The target is a universal stress protein from Oxalobacteraceae.

Target sequence: MFKSILVPIDGTSLSYKPISTAIEFAKLENANARLVMVSVAEPRMFNSVQHDALHDAKEAEKLNVETAKENIRKALASVNAAGIQWESVISVSSTPCDAILETAKRLQCDLILMATRGKMGIVDTFFNESTTQEVLRKTLIPVLVFPDT

Starting binder sequence: NGKIELPSLYVRDKKTGKLREYKLEVDEKKIKELEKNKKKGEKEKNKKIIEEILEDAKKKQEKKKDEIKLDILSVEEKEMIIKTALKALLKEYL

Every structure and outcome here is a computed prediction, not a laboratory measurement.

## Trial 1

Q: Does L6R/K14R/L89T tend to improve or spoil binding to the target?

A: It is predicted to spoil it. Binder Leu89, in the third helix, brushes the target's Phe146, and the smaller, more polar threonine loses that touch. In the binder's loops, Arg6 grazes target Pro147 as leucine did, and position 14 stays out of contact. Losing a little hydrophobic contact may matter, but no swap is tested alone. The starting design remains the incumbent, the best so far.

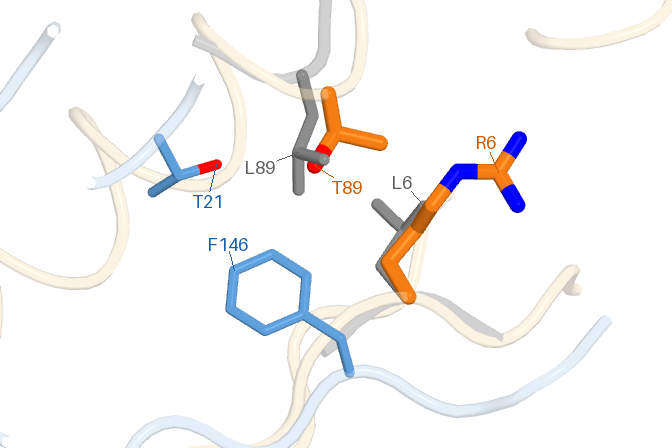
L6R and L89T near target Thr21 and Phe146, with old side chains gray, new ones orange and target residues blue. Dashes in these pictures mark polar contacts in a single prediction; the text counts only contacts that most of the models share.

## Trial 2

Q: Is binding lower or higher after T84L/L90A?

A: Much lower, by prediction. Binder Thr84, in the third helix, rests against the target's helical residues Glu24 and Phe25. Leucine keeps Phe25 but trades Glu24 for Thr21, while binder Ile81 loses target Phe25 and binder Ala88 loses target Thr21. Position 90 makes no lasting contact either way. The larger side chain at 84 may disturb how the helices fit together. Neither swap is kept.

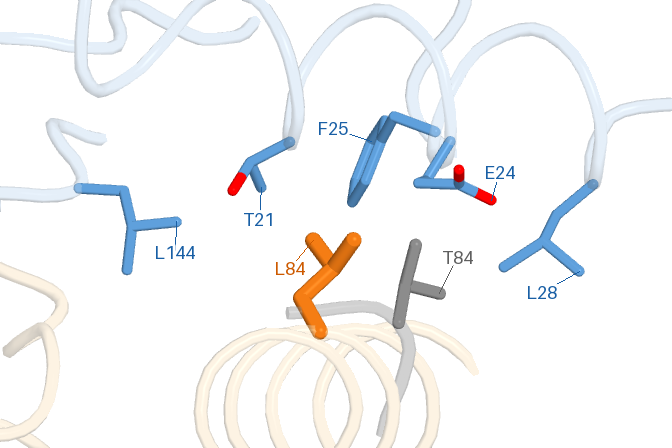
T84L among target Thr21, Glu24, Phe25, Leu28 and Leu144.

## Trial 3

Q: Does A85N/L89V raise, lower or preserve binding?

A: It lowers predicted binding. Binder Ala85 lies lightly against the target's Thr21 and Leu144, and asparagine presses more closely on Leu144, putting a polar amide beside a hydrocarbon side chain. Val89 loses leucine's touch on target Phe146, and binder Leu19 leaves target Leu136. Either swap could be responsible, and the incumbent stays.

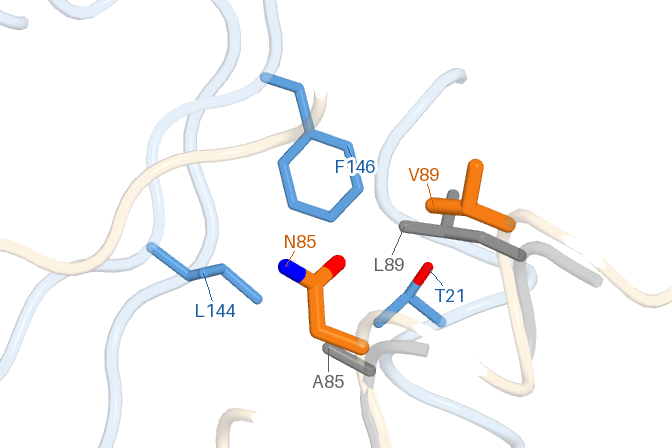
A85N and L89V beside target Thr21, Leu144 and Phe146.

## Trial 4

Q: Would L9H/E21D hurt the binder's grip on the target?

A: Yes, it is expected to weaken the grip greatly. In the incumbent, Leu9 of the first strand skims the target's Pro142, Val143 and Leu144, while Glu21 of the second strand is clear of the target. The variant cannot be placed reliably, so there are no new contacts to compare. Histidine may suit that hydrophobic patch poorly, or aspartate may unsettle the binder's strand. Both are dropped.

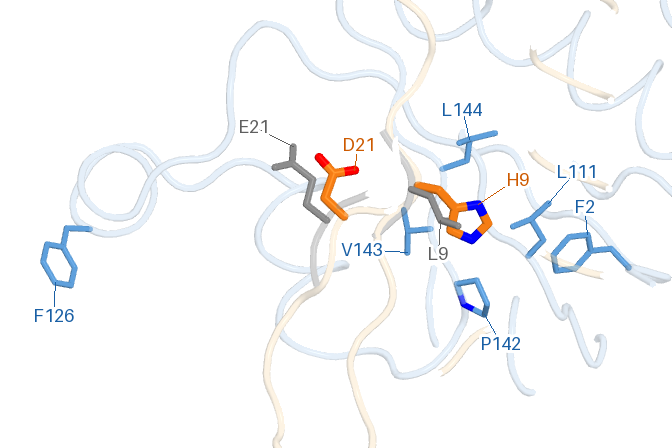
L9H and E21D, with target residues including Pro142, Val143 and Leu144.

## Trial 5

Q: Is E5P/K64Q/M80I an improvement or a regression over the incumbent?

A: A predicted improvement. Binder Glu5 only grazes the target's Pro147 and Thr149, whereas proline settles against Thr149. In the third helix, Met80 meets target Met1, Phe2 and Leu28, while isoleucine keeps to Phe2. Position 64 is off the interface throughout. Proline may stiffen the loop and isoleucine may fit more compactly, but the credit cannot be divided. All three swaps enter the new incumbent.

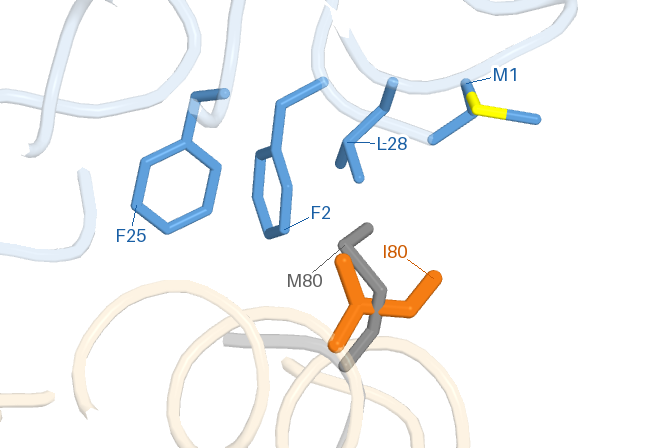
M80I beside target Met1, Phe2, Phe25 and Leu28.

## Trial 6

Q: What does Y22K/E42K/Y93F do to binding?

A: Nothing notable, as predicted binding holds steady. These binder positions, in the second strand, a loop and the third helix, make no sustained contact before or after, which probably explains their tolerance. Binder Arg12 stops leaning on target Arg137, and binder Ile72 leaves target Pro142, at no evident cost. The incumbent is unchanged.

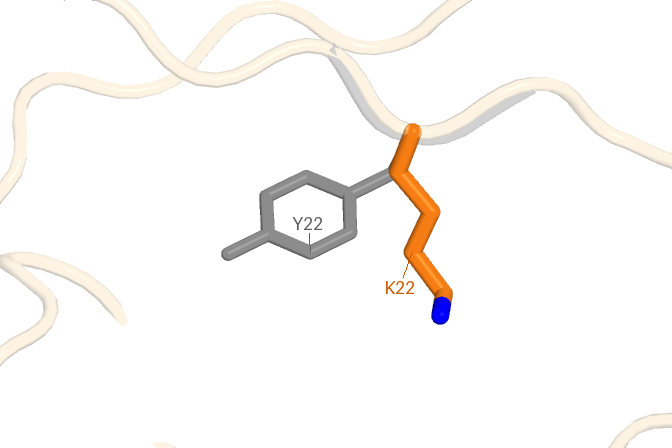
Y22K, with no target residue near enough to draw.

## Trial 7

Q: Does D13N/E76D/K78I tend to improve or spoil binding?

A: It seems to do neither in the prediction. Binder position 13, in the first strand, and positions 76 and 78, in the third helix, lie next to interface residues without engaging the target themselves. The same Arg12 and Ile72 contacts lapse as in trial 6, suggesting that they are dispensable. These swaps are not carried forward.

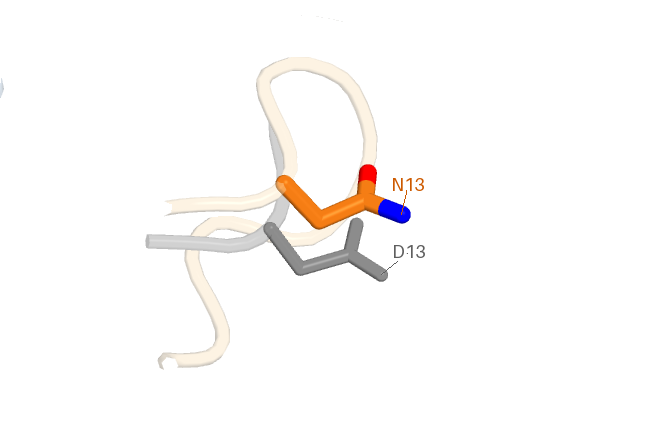
D13N, with no target residue close enough to show.

## Trial 8

Q: Is binding lower or higher after P5I/I72D?

A: Neither, since the computed binding is essentially the same. Binder Ile5 keeps proline's contact with the target's Thr149 and adds Pro147. Asp72 gives up isoleucine's contact with target Pro142, and binder Leu73 loses target Phe2. Gains and losses may cancel, or both edited loop positions may simply be forgiving. The incumbent stays.

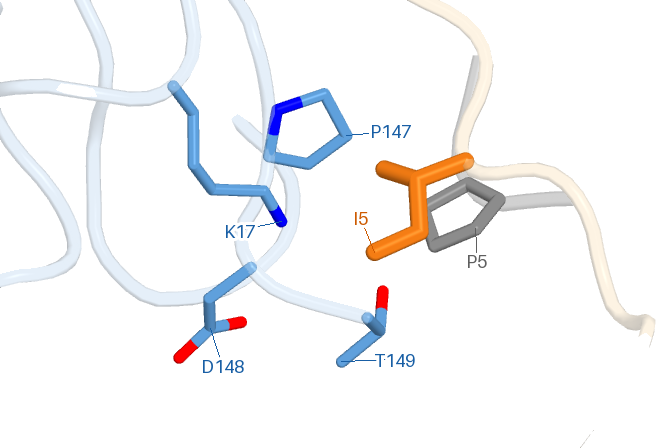
P5I near target Lys17, Pro147, Asp148 and Thr149.

## Trial 9

Q: Does P7F/T84I/A88F raise, lower or preserve binding?

A: It lowers modelled binding sharply. Binder Phe7 meets the target's Leu144 and Phe146 as proline did, and Ile84 adds target Leu28 to Glu24 and Phe25. However, Ala88 nestles against target Thr21 and Glu24, whereas phenylalanine leaves both and only grazes Phe146. Binder Arg12 also stops resting on target Arg137 and Leu140. The added bulk probably overfills a close fit, and none of the swaps is kept.

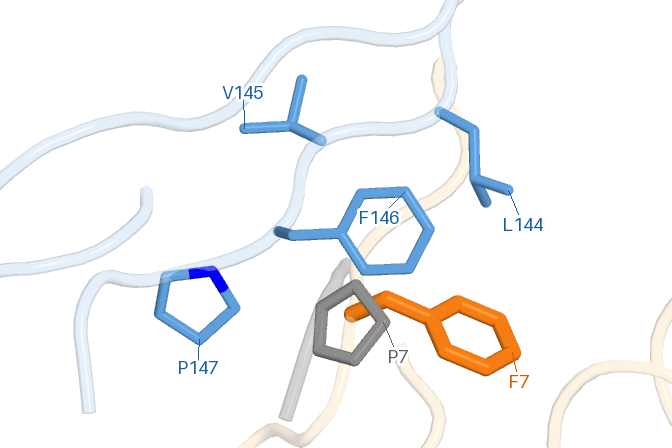
P7F beside target Leu144, Val145, Phe146 and Pro147.

## Trial 10

Q: Would L6I/L73P hurt the binder's grip?

A: Yes, weaker binding is predicted. The binder's loop residue Leu73 spans the target's Phe2 and Pro142, while proline reaches only Pro142. Ile6 brushes target Pro147 much as leucine did. Losing Phe2 is not a full explanation, since trial 8 tolerates that loss, so proline's constraint on the backbone or the swap at 6 may contribute. The incumbent stands.

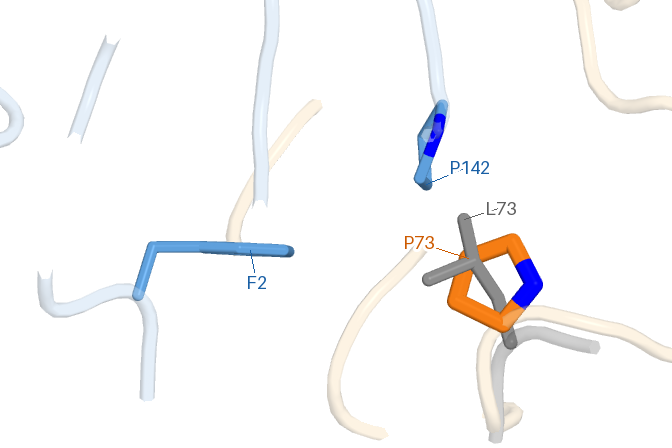
L73P beside target Phe2 and Pro142.

## Trial 11

Q: Is P7W/R12D/K91N an improvement or a regression over the incumbent?

A: A predicted regression. Binder Arg12, in the first strand, hydrogen-bonds to the backbone of the target's Leu136 and Arg137. Aspartate is shorter and cannot donate such bonds, and it merely skims target Thr139 and Leu140. Asn91 loses lysine's salt bridge to target Glu24, and Trp7 holds target Leu144 but not Phe146. Each swap removes something plausibly useful, and all are discarded.

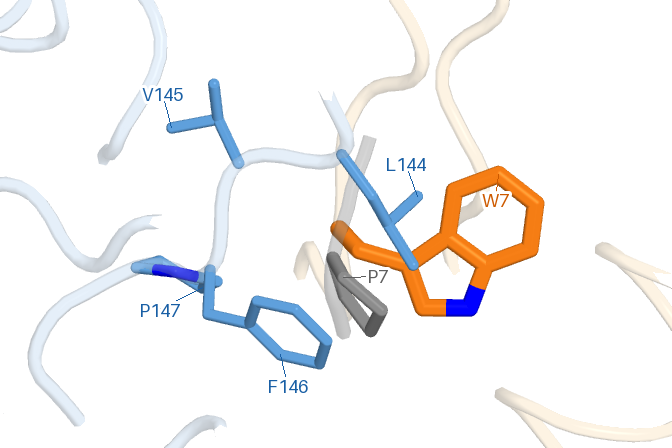
P7W near target Leu144, Val145, Phe146 and Pro147.

## Trial 12

Q: What does L9A/L73A do to binding?

A: It weakens predicted binding. Binder Ala9 still grazes the target's Val143 and Leu144 but no longer Pro142, and Ala73 reaches neither Phe2 nor Pro142. Binder Ile81 picks up target Leu111 and Pro142, evidently without making up the difference. Trimming both leucines probably leaves this hydrophobic patch poorly covered, so the incumbent keeps them.

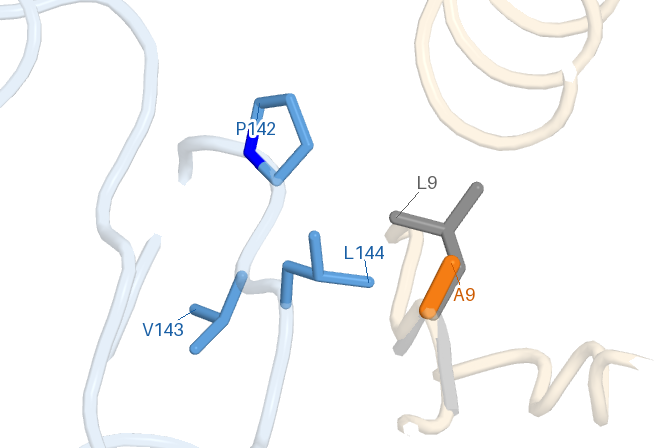
L9A beside target Pro142, Val143 and Leu144.

## Trial 13

Q: Does Y10Q/E77A/K91E tend to improve or spoil binding?

A: It is expected to spoil it. Binder Gln10 preserves tyrosine's contacts with the target's Leu136 and Val145, and the backbone hydrogen bond to Val143. Ala77 only brushes target Phe2, against which glutamate rested. Glu91 loses the salt bridge to target Glu24, whose negative charge it now shares. The whole binder shifts, and its Pro7 leaves target Leu144 and Phe146, making blame hard to assign. The swaps are dropped.

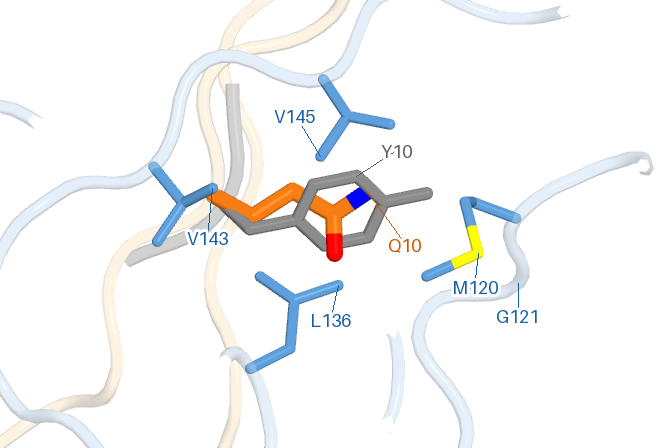
Y10Q with target residues including Leu136, Val143 and Val145.

## Trial 14

Q: Is binding lower or higher after P5L/A88S/L89M?

A: Neither, with predicted binding about level. Binder Leu5 reaches the target's Pro147 as well as Thr149. Ser88 gives up alanine's contact with target Glu24 but hydrogen-bonds to both the side chain and backbone of Thr21. Met89 lies more firmly against target Phe146 than leucine does. A small residue at 88 and a long hydrophobic one at 89 appear acceptable, but the incumbent is retained.

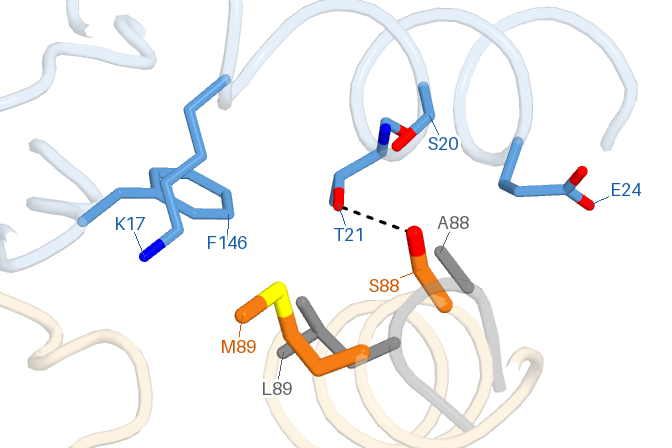
A88S and L89M with target residues including Thr21, Glu24 and Phe146.

## Trial 15

Q: Does R12L/L73K/A85K raise, lower or preserve binding?

A: It lowers computed binding greatly. Binder Leu12 rests on the target's Thr139 and Leu140 but cannot make arginine's hydrogen bonds. Lys73 abandons target Phe2 and Pro142. Lys85 gains a hydrogen bond to target Thr21, yet binder Ala88 loses that residue and binder Lys91 loses its salt bridge to target Glu24. A long side chain at 85 may crowd the helix, compounding the other losses. Nothing is carried forward.

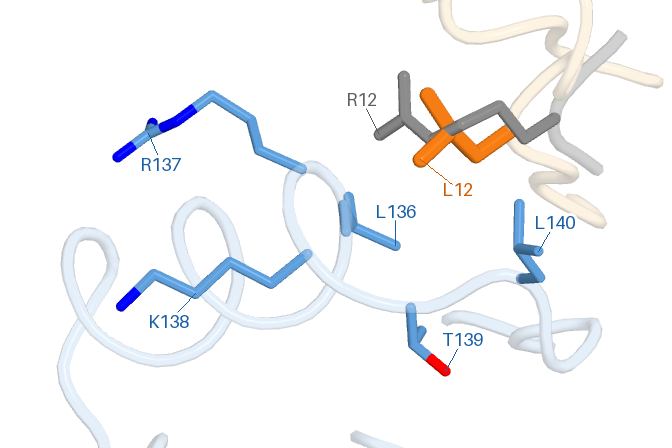
R12L beside the target stretch from Leu136 to Leu140.

## Trial 16

Q: Would I4L/L70N hurt the binder's grip?

A: No, it is predicted to improve it. Neither binder position 4, in a loop, nor 70, in the second helix, holds a contact with the target before or after. Elsewhere, binder Ile81 gains target Leu111, while the apparently dispensable contacts of Arg12 and Ile72 lapse again. The contacts do not clearly explain the gain, which may come through the binder's own fold. Both swaps join the incumbent.

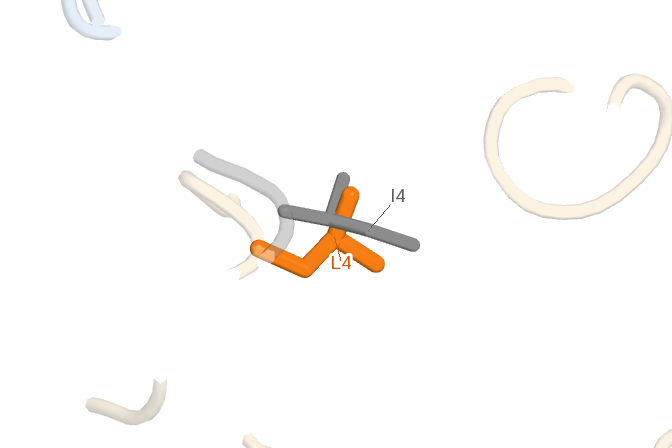
I4L, with no target residue near enough to draw.

## The final design

The best design overall carries I4L/E5P/K64Q/L70N/M80I. Its predicted binding is far better than the starting design's, and its interface is modelled with confidence.

Final binder sequence: NGKLPLPSLYVRDKKTGKLREYKLEVDEKKIKELEKNKKKGEKEKNKKIIEEILEDAKKKQEKQKDEIKNDILSVEEKEIIIKTALKALLKEYL

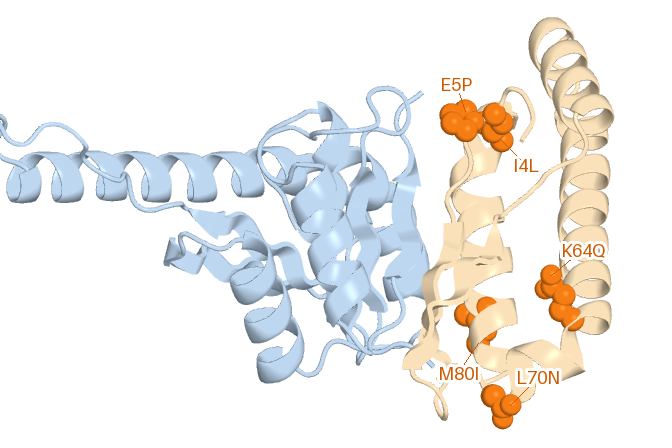
The final complex, with the target pale blue, the binder pale orange and side chains that differ from the start as orange spheres.

## What this target wants

The predictions favor a binder strand paired with the target's strand, through backbone hydrogen bonds from binder Ser8 to target Val145 and binder Tyr10 to target Val143. Around it, they favor compact Pro7 against target Leu144 and Phe146, leucine at 9, and Tyr10 and Leu19 over target Leu136. At binder position 12 they favor arginine, which in the final design hydrogen-bonds to the backbone of target Leu136, Arg137 and Thr139. Position 5 accepts proline, isoleucine or leucine against target Thr149.

Along the binder's third helix and the loop before it, they favor hydrophobic Leu73, Ile80 and Ile81 around the target's Phe2, with Glu77 alongside. Further along, the preference is for small side chains facing the target's helix: threonine at 84, alanine at 85, and alanine or serine at 88. Leucine or methionine suits 89, near target Phe146, and lysine at 91 supplies the salt bridge to target Glu24.

Because the swaps come in groups, these preferences remain inferences. The predictions argue against added bulk at binder positions 7, 84, 85 and 88, shorter side chains at 89, replacing Leu9 or Leu73 with small or polar residues, and giving up the polar bonds of Arg12 and Lys91.